The starting design was an antibody Fv modelled against a mostly helical surface of a DUF2508 family protein from Ligilactobacillus saerimneri.

Target sequence: MTKAGEGTKKEPTAIGSNIKHLQEKYSTKIEDWELIAKAHKLAIDTFDEPRDEFEMKNNAVIVSRYKLALDKIVYYKRLLAEVTDE

Starting design: VH: QVQLVQSGAEVKKPGASVKVSCKASGYTSDKYIDNWVRQATGQGLEWMGGMSLLLGMTGYAQKFQGRVTMTTNTAISTAYMELSSLRSEDTAVYYCVRTPLRLDGDRLIFQADPWGQGTLVTVSS VL: QSVLTQPPSASGTPGQRVTISCSGSSSKIRKVGVSWYQQLPGTAPKLLIYSNNKRPSGVPDRFSGSKSGTSASLAIGGLQSEDEADYYCAALFAFPGILWVFGGGTRLTVL

The two are predicted to dock like this:
């Protein structure tokens, strides 16, 4: 039995509008971190043997950022799922 | 649509510096690479350098290392390229190119279009 | 070296098919997308092909691209007089930072 006053369609509530905004925020964060991950993966796939210690450290920074991006993707996918499953 | 508008033509003496600006207009995001490419009269395209705040990446072509500085002011959507110790062979048209970053499936897309209108820098004594 | 080599010139007659090659000297070219630019005299370059074989909106389908190993190719079918321009291949890398490599360019003459 539907609630009185809602008829045949449902208007967004303030709580529903907050959920939609969080969903959009988390989806945007996922897209950003996926771009970062792909760009850093491309860099990793094109590494040469490092010529000196500076290049070696720079390559390590790129690998670390790739791993961070993968962690961020998992994190925001979890947040998106939690907001969506309630 | 993104449109890139560059600062006007400049005439410089050898040994001076030049700073070219590139303002993006229209709605933009922080998902891009800003590149600078130059072209001397009758010559090919020569990449000078590029940077992306989102990616945390920067690169300068070896030929310009130590003479070129690229910066950005995100508050006014403007990128800058400064070239120092100018020589006559630096006479060229300088283009900015903002390359949006996108995924098409699992593939990273670099779609560098449009370019700025170009800035003629003339270095003569 | 991440050099892209193009023939300095190419030619054809209206209606013909012309192919412009782009040979990469580095194995890294296999792992990145190749793009092609058209530059009409006195104008900024215009994107023609990205990601080896994709056309942006507004580019006629008589322009096509391909890539095999470290070599890429631009094909122009149904050649027209307005196709007379300079053509550049390019590849953008992100190692050990941003690096954008251009070929030397090919001047296409329509006879």

All structures and binding effects were evaluated in silico, and none was measured. HC and LC mark the binder's heavy and light chains, each numbered sequentially.

The heavy chain laid HC L54, L55, L101, L103, L108 and F110 along a hydrophobic helical stripe made of target L35, I36, A39 and L42. At one end, HC K31 formed a salt bridge with target D32, close to the like charge of HC D30. At the other, LC F95 rested against target A43, T46 and F47, and LC K28 paired with target D48. This design was the first baseline, and each later design was built on the baseline of the time.

The binder was first altered by HC L101F + LC F95W, and its predicted grip on the target loosened. In CDR-H3, the phenylalanine lay against target L35 as the leucine had. In CDR-L3, the tryptophan kept target A43 and F47 and gained a hydrogen bond to target N59, but left target T46. Elsewhere, HC L103 lost target E34 and LC V32 lost target L42. The larger rings may have disturbed the fit, though neither was tested alone. Both edits were dropped.

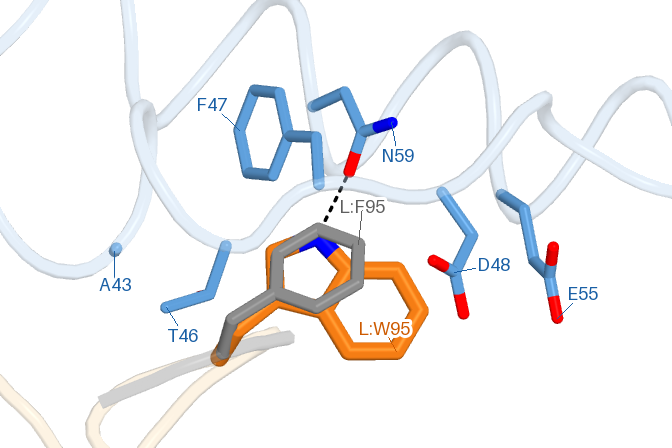
LC F95W is shown near target A43, T46, F47 and N59, with the old side chain in gray, the new one in orange and target residues in blue. The close-ups each come from a single predicted structure, whose polar contacts are dashed; the text goes by what most predictions agree on, which may be fewer bonds.

With HC G56L + HC F110S included, the binder was expected to underperform the baseline. The leucine in CDR-H2 only kept the backbone hydrogen bond that glycine had made to target R65. The serine in CDR-H3 had no stable contact where phenylalanine had covered target L42, and hydrogen bonds from HC D106 to target K38 and from LC K31 to target D45 also disappeared. Uncovering part of the hydrophobic stripe was a plausible cost, but could not be separated from losing the flexible glycine. The baseline stood.

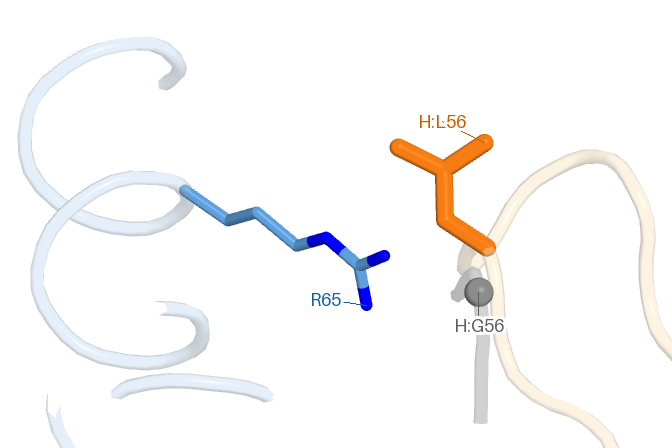
HC G56L is shown beside target R65.

HC K31R + HC L54F appeared to improve modelled binding. In CDR-H1, lysine had formed a salt bridge only with target D32, whereas arginine bridged both target E31 and D32 and still lay against target L35. In CDR-H2, phenylalanine extended the leucine's contact with target I36 to target D32 and L35. A broad guanidinium group suits neighbouring carboxylates, and a flat ring can cover more of a helix face, so either edit could have helped. Both entered the baseline.

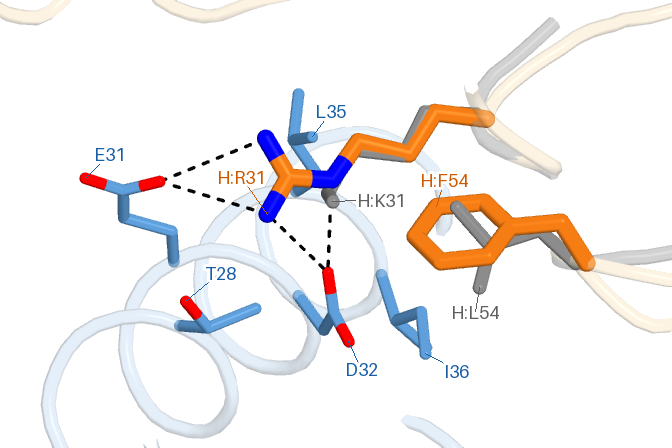
HC K31R + HC L54F is shown with target E31, D32, L35 and I36.

I called LC P96S a predicted winner for binding the target. The CDR-L3 backbone kept its hydrogen bond to target N58, and the serine added one to target N59. Proline has no side-chain group for such a bond, so the hydroxyl was a likely source of the gain, perhaps helped by a less constrained loop. The edit was carried forward.

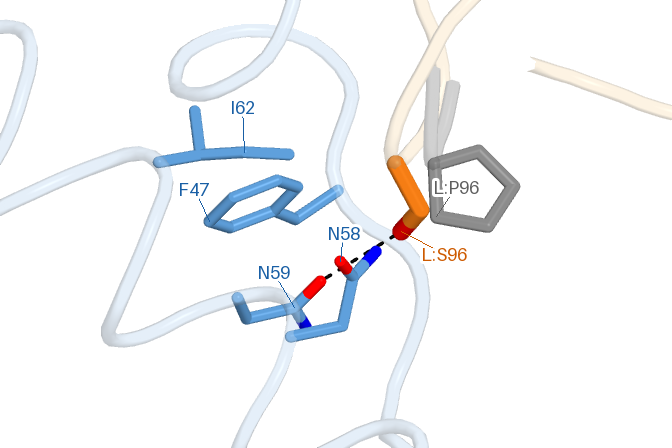
LC P96S is shown with target F47, N58, N59 and I62.

In the HC F54M + HC M57Y design, the computed interaction was greatly weakened. The edited CDR-H2 positions kept their partners, with methionine against target D32, L35 and I36 and tyrosine against target H40. Farther away, HC D106 and HC L108 let go of target K38, and LC V32 left target L42. That suggested a shift in how the binder sat, but the contacts did not explain the size of the drop. Neither edit was kept.

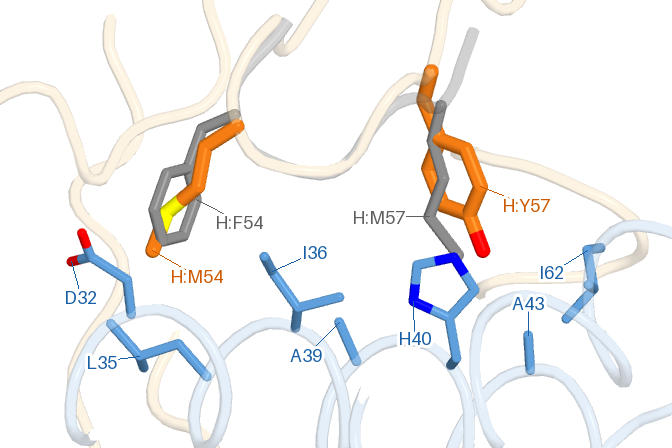
HC F54M + HC M57Y is shown with target D32, L35, I36 and H40.

The binder was next altered by HC R102F, which left its predicted grip about as it was. This CDR-H3 position only grazed target L35, whether it held arginine or phenylalanine. It probably lay too far toward the margin for the exchange of a charge for a ring to matter. The baseline kept its arginine.

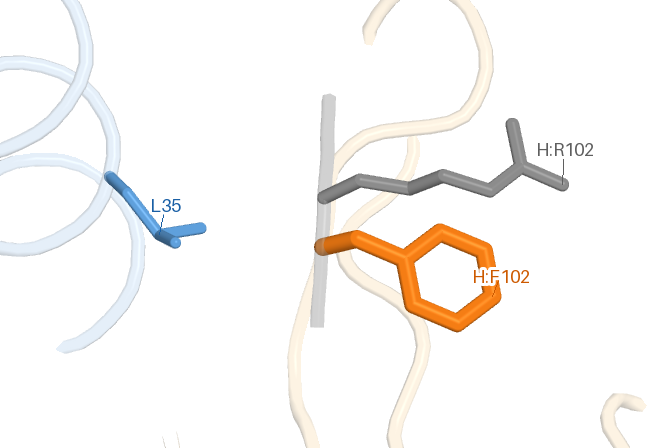
HC R102F is shown near target L35.

As long as HC L101R was included, the binder was expected to fall far short of the baseline. Leucine in CDR-H3 had rested against target L35, and with arginine the binder could not be placed reliably, so there were no new contacts to interpret. The likely problem was a long, charged side chain in a hydrophobic part of the interface, where shedding its water would be costly. The edit was discarded.

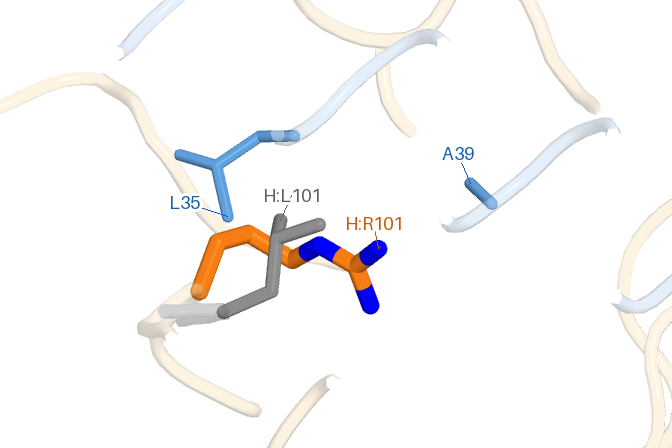
HC L101R is shown with target L35 and A39.

HC L103G + LC G97S appeared to impair predicted binding. The CDR-H3 leucine had spanned target E34, L35 and K38, while glycine only skimmed the latter two. The backbone hydrogen bond to target K38 passed from HC D106 to HC G105. In CDR-L3, the serine traded a faint contact with target I62 for one with target N58, while LC A94 lost target A43 and LC S96 lost its bond to target N59. Either loop could have accounted for the decline, and the baseline stayed.

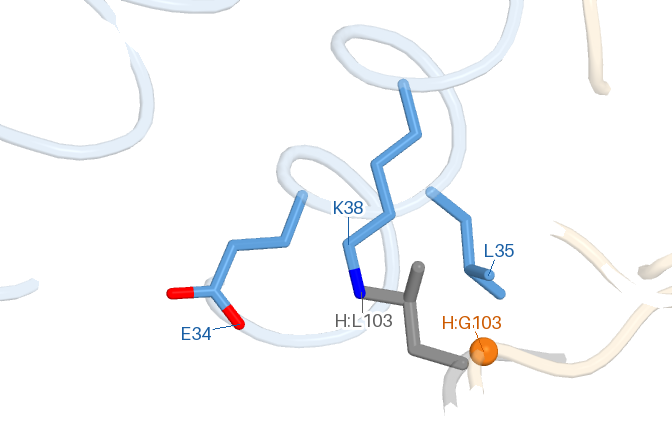
HC L103G is shown with target E34, L35 and K38.

I counted HC D106T + HC L108A as a loser for modelled binding. Both edits lay in CDR-H3. Threonine preserved the hydrogen bond to target K38, which ran through the binder's backbone and did not require aspartate. Alanine still met target K38 but no longer reached target A39. The shortened hydrophobic side chain was the more visible loss, although removing a negative charge near a lysine might also have mattered. The pair was set aside.

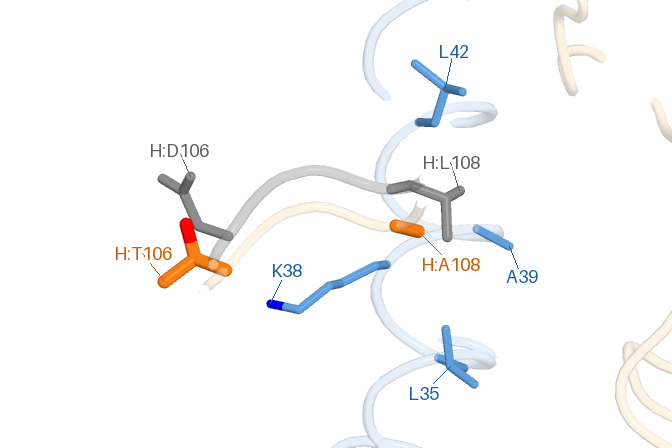
HC D106T + HC L108A is shown with target L35, K38, A39 and L42.

In the HC F54I + LC F95P design, the predicted interaction was weakened. Isoleucine held target D32 but gave up the ring's hydrophobic contacts with target L35 and I36. In CDR-L3, proline lost target T46 and merely brushed target A43. The bond from HC D106 to target K38 went too. Thinner packing at either site could have been responsible, and neither edit was retained.

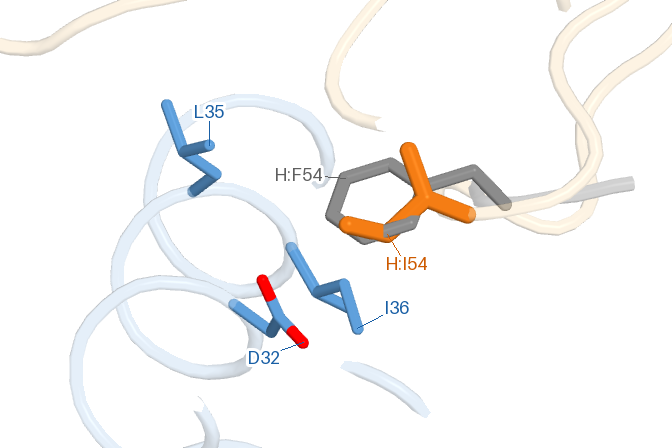
HC F54I is shown with target D32, L35 and I36.

The binder was then altered by HC L55Y, and its computed grip loosened sharply. This CDR-H2 leucine had fitted against target I36 and A39 while its backbone bonded to target R65. Tyrosine lay on target L35 and I36 instead, without that bond. HC F54 lost target L35, HC L103 lost target E34, and HC L108 lost target K38. I inferred that the space suited a leucine and that the long, rigid ring displaced its neighbours. Leucine stayed.

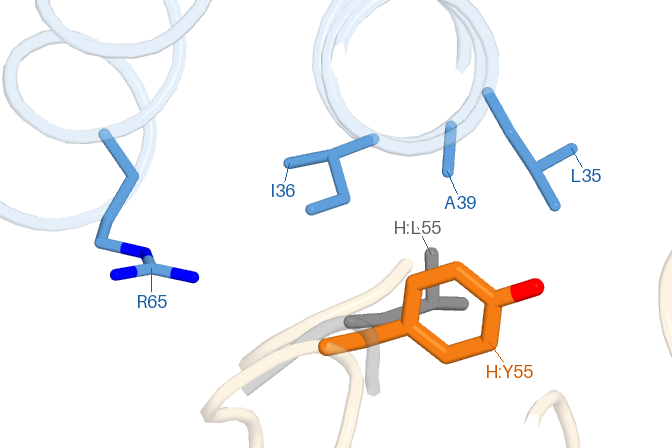
HC L55Y is shown with target L35, I36, A39 and R65.

With HC R31N in place, the binder was expected to trail the baseline. Asparagine still touched target L35, but the short, neutral side chain could not form arginine's salt bridges with target E31 and D32. HC L101 also came off target L35, and HC D106 lost its bond to target K38. As a lone edit, this supported the value of a long, positive side chain at the acidic end of the site. Arginine was retained.

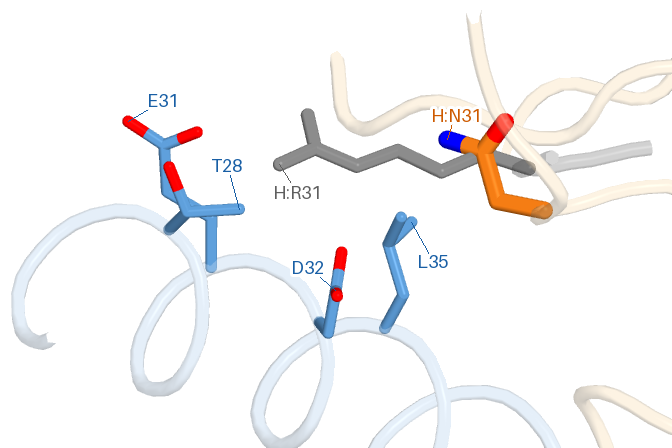
HC R31N is shown with target T28, E31, D32 and L35.

LC K31L + LC F95Y appeared to have little effect on predicted binding. In CDR-L1, lysine had made only glancing contacts, and leucine made no lasting one. The CDR-L3 tyrosine left target T46 for target D48, R51 and E55, hydrogen bonding to the latter two and to the backbone of target E49 and R51. LC K28 gave up target T46, while LC R30 engaged target D45 and T46. The new polar bonds may have only offset what was lost, including bonds to water. The baseline was unchanged.

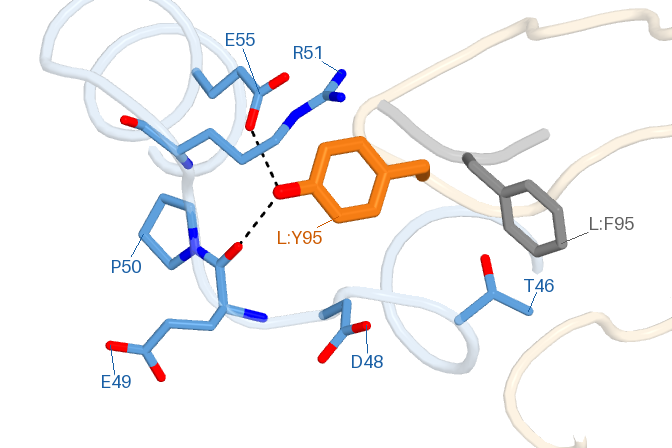
LC F95Y is shown with target T46, D48, E49, R51 and E55.

I called HC L103Y neutral for modelled binding. Of the leucine's partners, target E34, L35 and K38, tyrosine kept only the last. HC L101 lost target L35 and HC D106 lost its bond to target K38, while HC Q62 gained target R51 and LC S96 gained target E55. These changes may have balanced, and they suggested that none of the lost contacts was indispensable. The edit was not adopted.

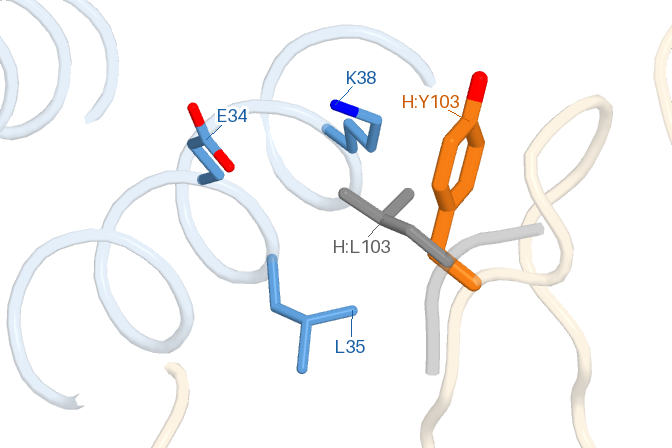
HC L103Y is shown with target E34, L35 and K38.

In the HC R31Y + HC R102M + HC L103I design, the computed interaction was severely weakened. No dependable binding arrangement emerged, so only the old contacts offered clues. HC R31 had bridged target E31 and D32, HC R102 had been marginal, and HC L103 had lain across target E34, L35 and K38. Losing the salt bridges was a reasonable suspect given HC R31N, but the blame could not be assigned to any single edit. All were dropped.

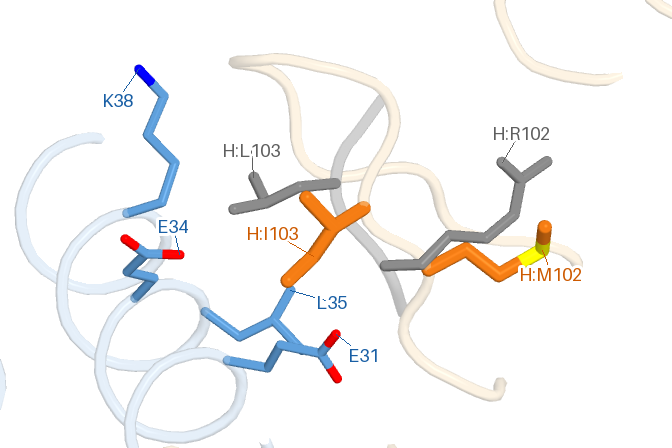
HC R102M + HC L103I is shown laid onto the earlier design's pose, with target E31, E34, L35 and K38.

The binder was altered by HC P100N + LC A94L + LC F95Q, and its predicted grip tightened. Neither proline nor asparagine at HC 100 in CDR-H3 had a steady target partner. In CDR-L3, leucine kept alanine's contact with target A43 and also reached target A39, while glutamine lay on target T46 as phenylalanine had. The gain came although HC L108 lost target K38, LC V32 lost target L42, and LC S96 lost its backbone bond to target N58. Leucine may have filled the space over the small alanines, but the other edits could also have helped by reshaping their loops. This design became the baseline.

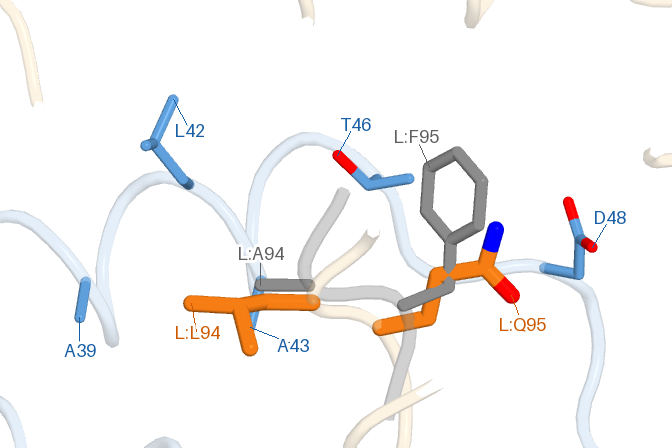
LC A94L + LC F95Q is shown with target A39, L42, A43 and T46.

With HC G56E included, the binder was expected to track the baseline closely. The CDR-H2 glycine had by then only grazed target R65, whereas glutamate lay against it, with a salt bridge and a backbone hydrogen bond. HC F110 also gained target L42, LC K31 gained target T46, and LC L94 formed a backbone bond with target A43. The contacts did not explain the lack of benefit, though salt bridges often barely repay the water they displace. The edit was left out.

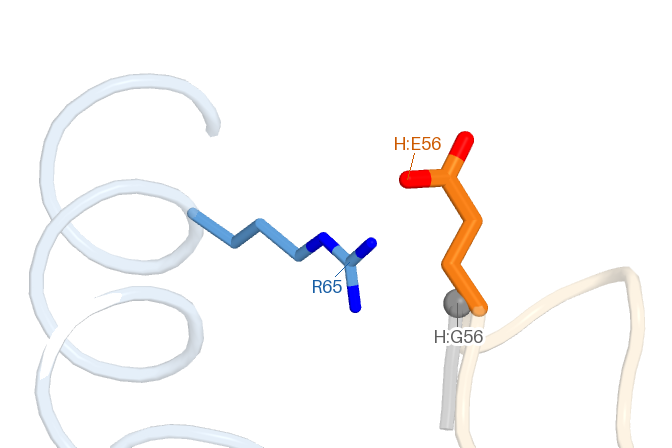
HC G56E is shown beside target R65.

The best design overall carried HC K31R + HC L54F + HC P100N + LC A94L + LC F95Q + LC P96S. It was predicted to bind far better than the starting design, with a confidently modelled interface.

Final design: VH: QVQLVQSGAEVKKPGASVKVSCKASGYTSDRYIDNWVRQATGQGLEWMGGMSLFLGMTGYAQKFQGRVTMTTNTAISTAYMELSSLRSEDTAVYYCVRTNLRLDGDRLIFQADPWGQGTLVTVSS VL: QSVLTQPPSASGTPGQRVTISCSGSSSKIRKVGVSWYQQLPGTAPKLLIYSNNKRPSGVPDRFSGSKSGTSASLAIGGLQSEDEADYYCAALFLQSGILWVFGGGTRLTVL

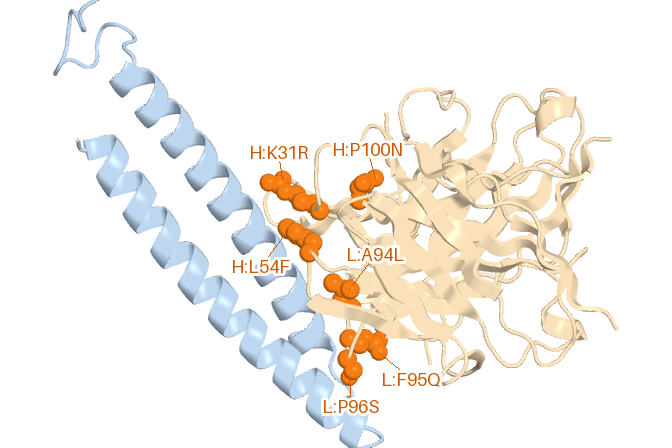
The whole final complex is shown with the target in pale blue, the binder in pale orange and the side chains that differ from the start as orange spheres.

The predictions favored a binder that covered target L35, I36, A39 and A43 with well-fitted hydrophobic side chains: phenylalanine at HC 54 and leucines at HC 55, 101, 103 and 108 and LC 94, with HC M57 alongside on target H40. Around that core, they favored arginine at HC 31 facing target E31 and D32, and a small hydrogen-bonding side chain at LC 96 facing target N59. Lone edits supported the choices at HC 31, 55 and 101 and LC 96, while the others rested on combined edits. Phenylalanine at HC 102, tyrosine at HC 103 and extra polar contacts with target R51, E55 or R65 were tolerated without a predicted gain. The changes to avoid were a positive charge at HC 101, a bulky tyrosine at HC 55 and loss of the charge at HC 31, and, less certainly, giving up the ring at HC 54 or trimming the hydrophobic side chains of CDR-H3.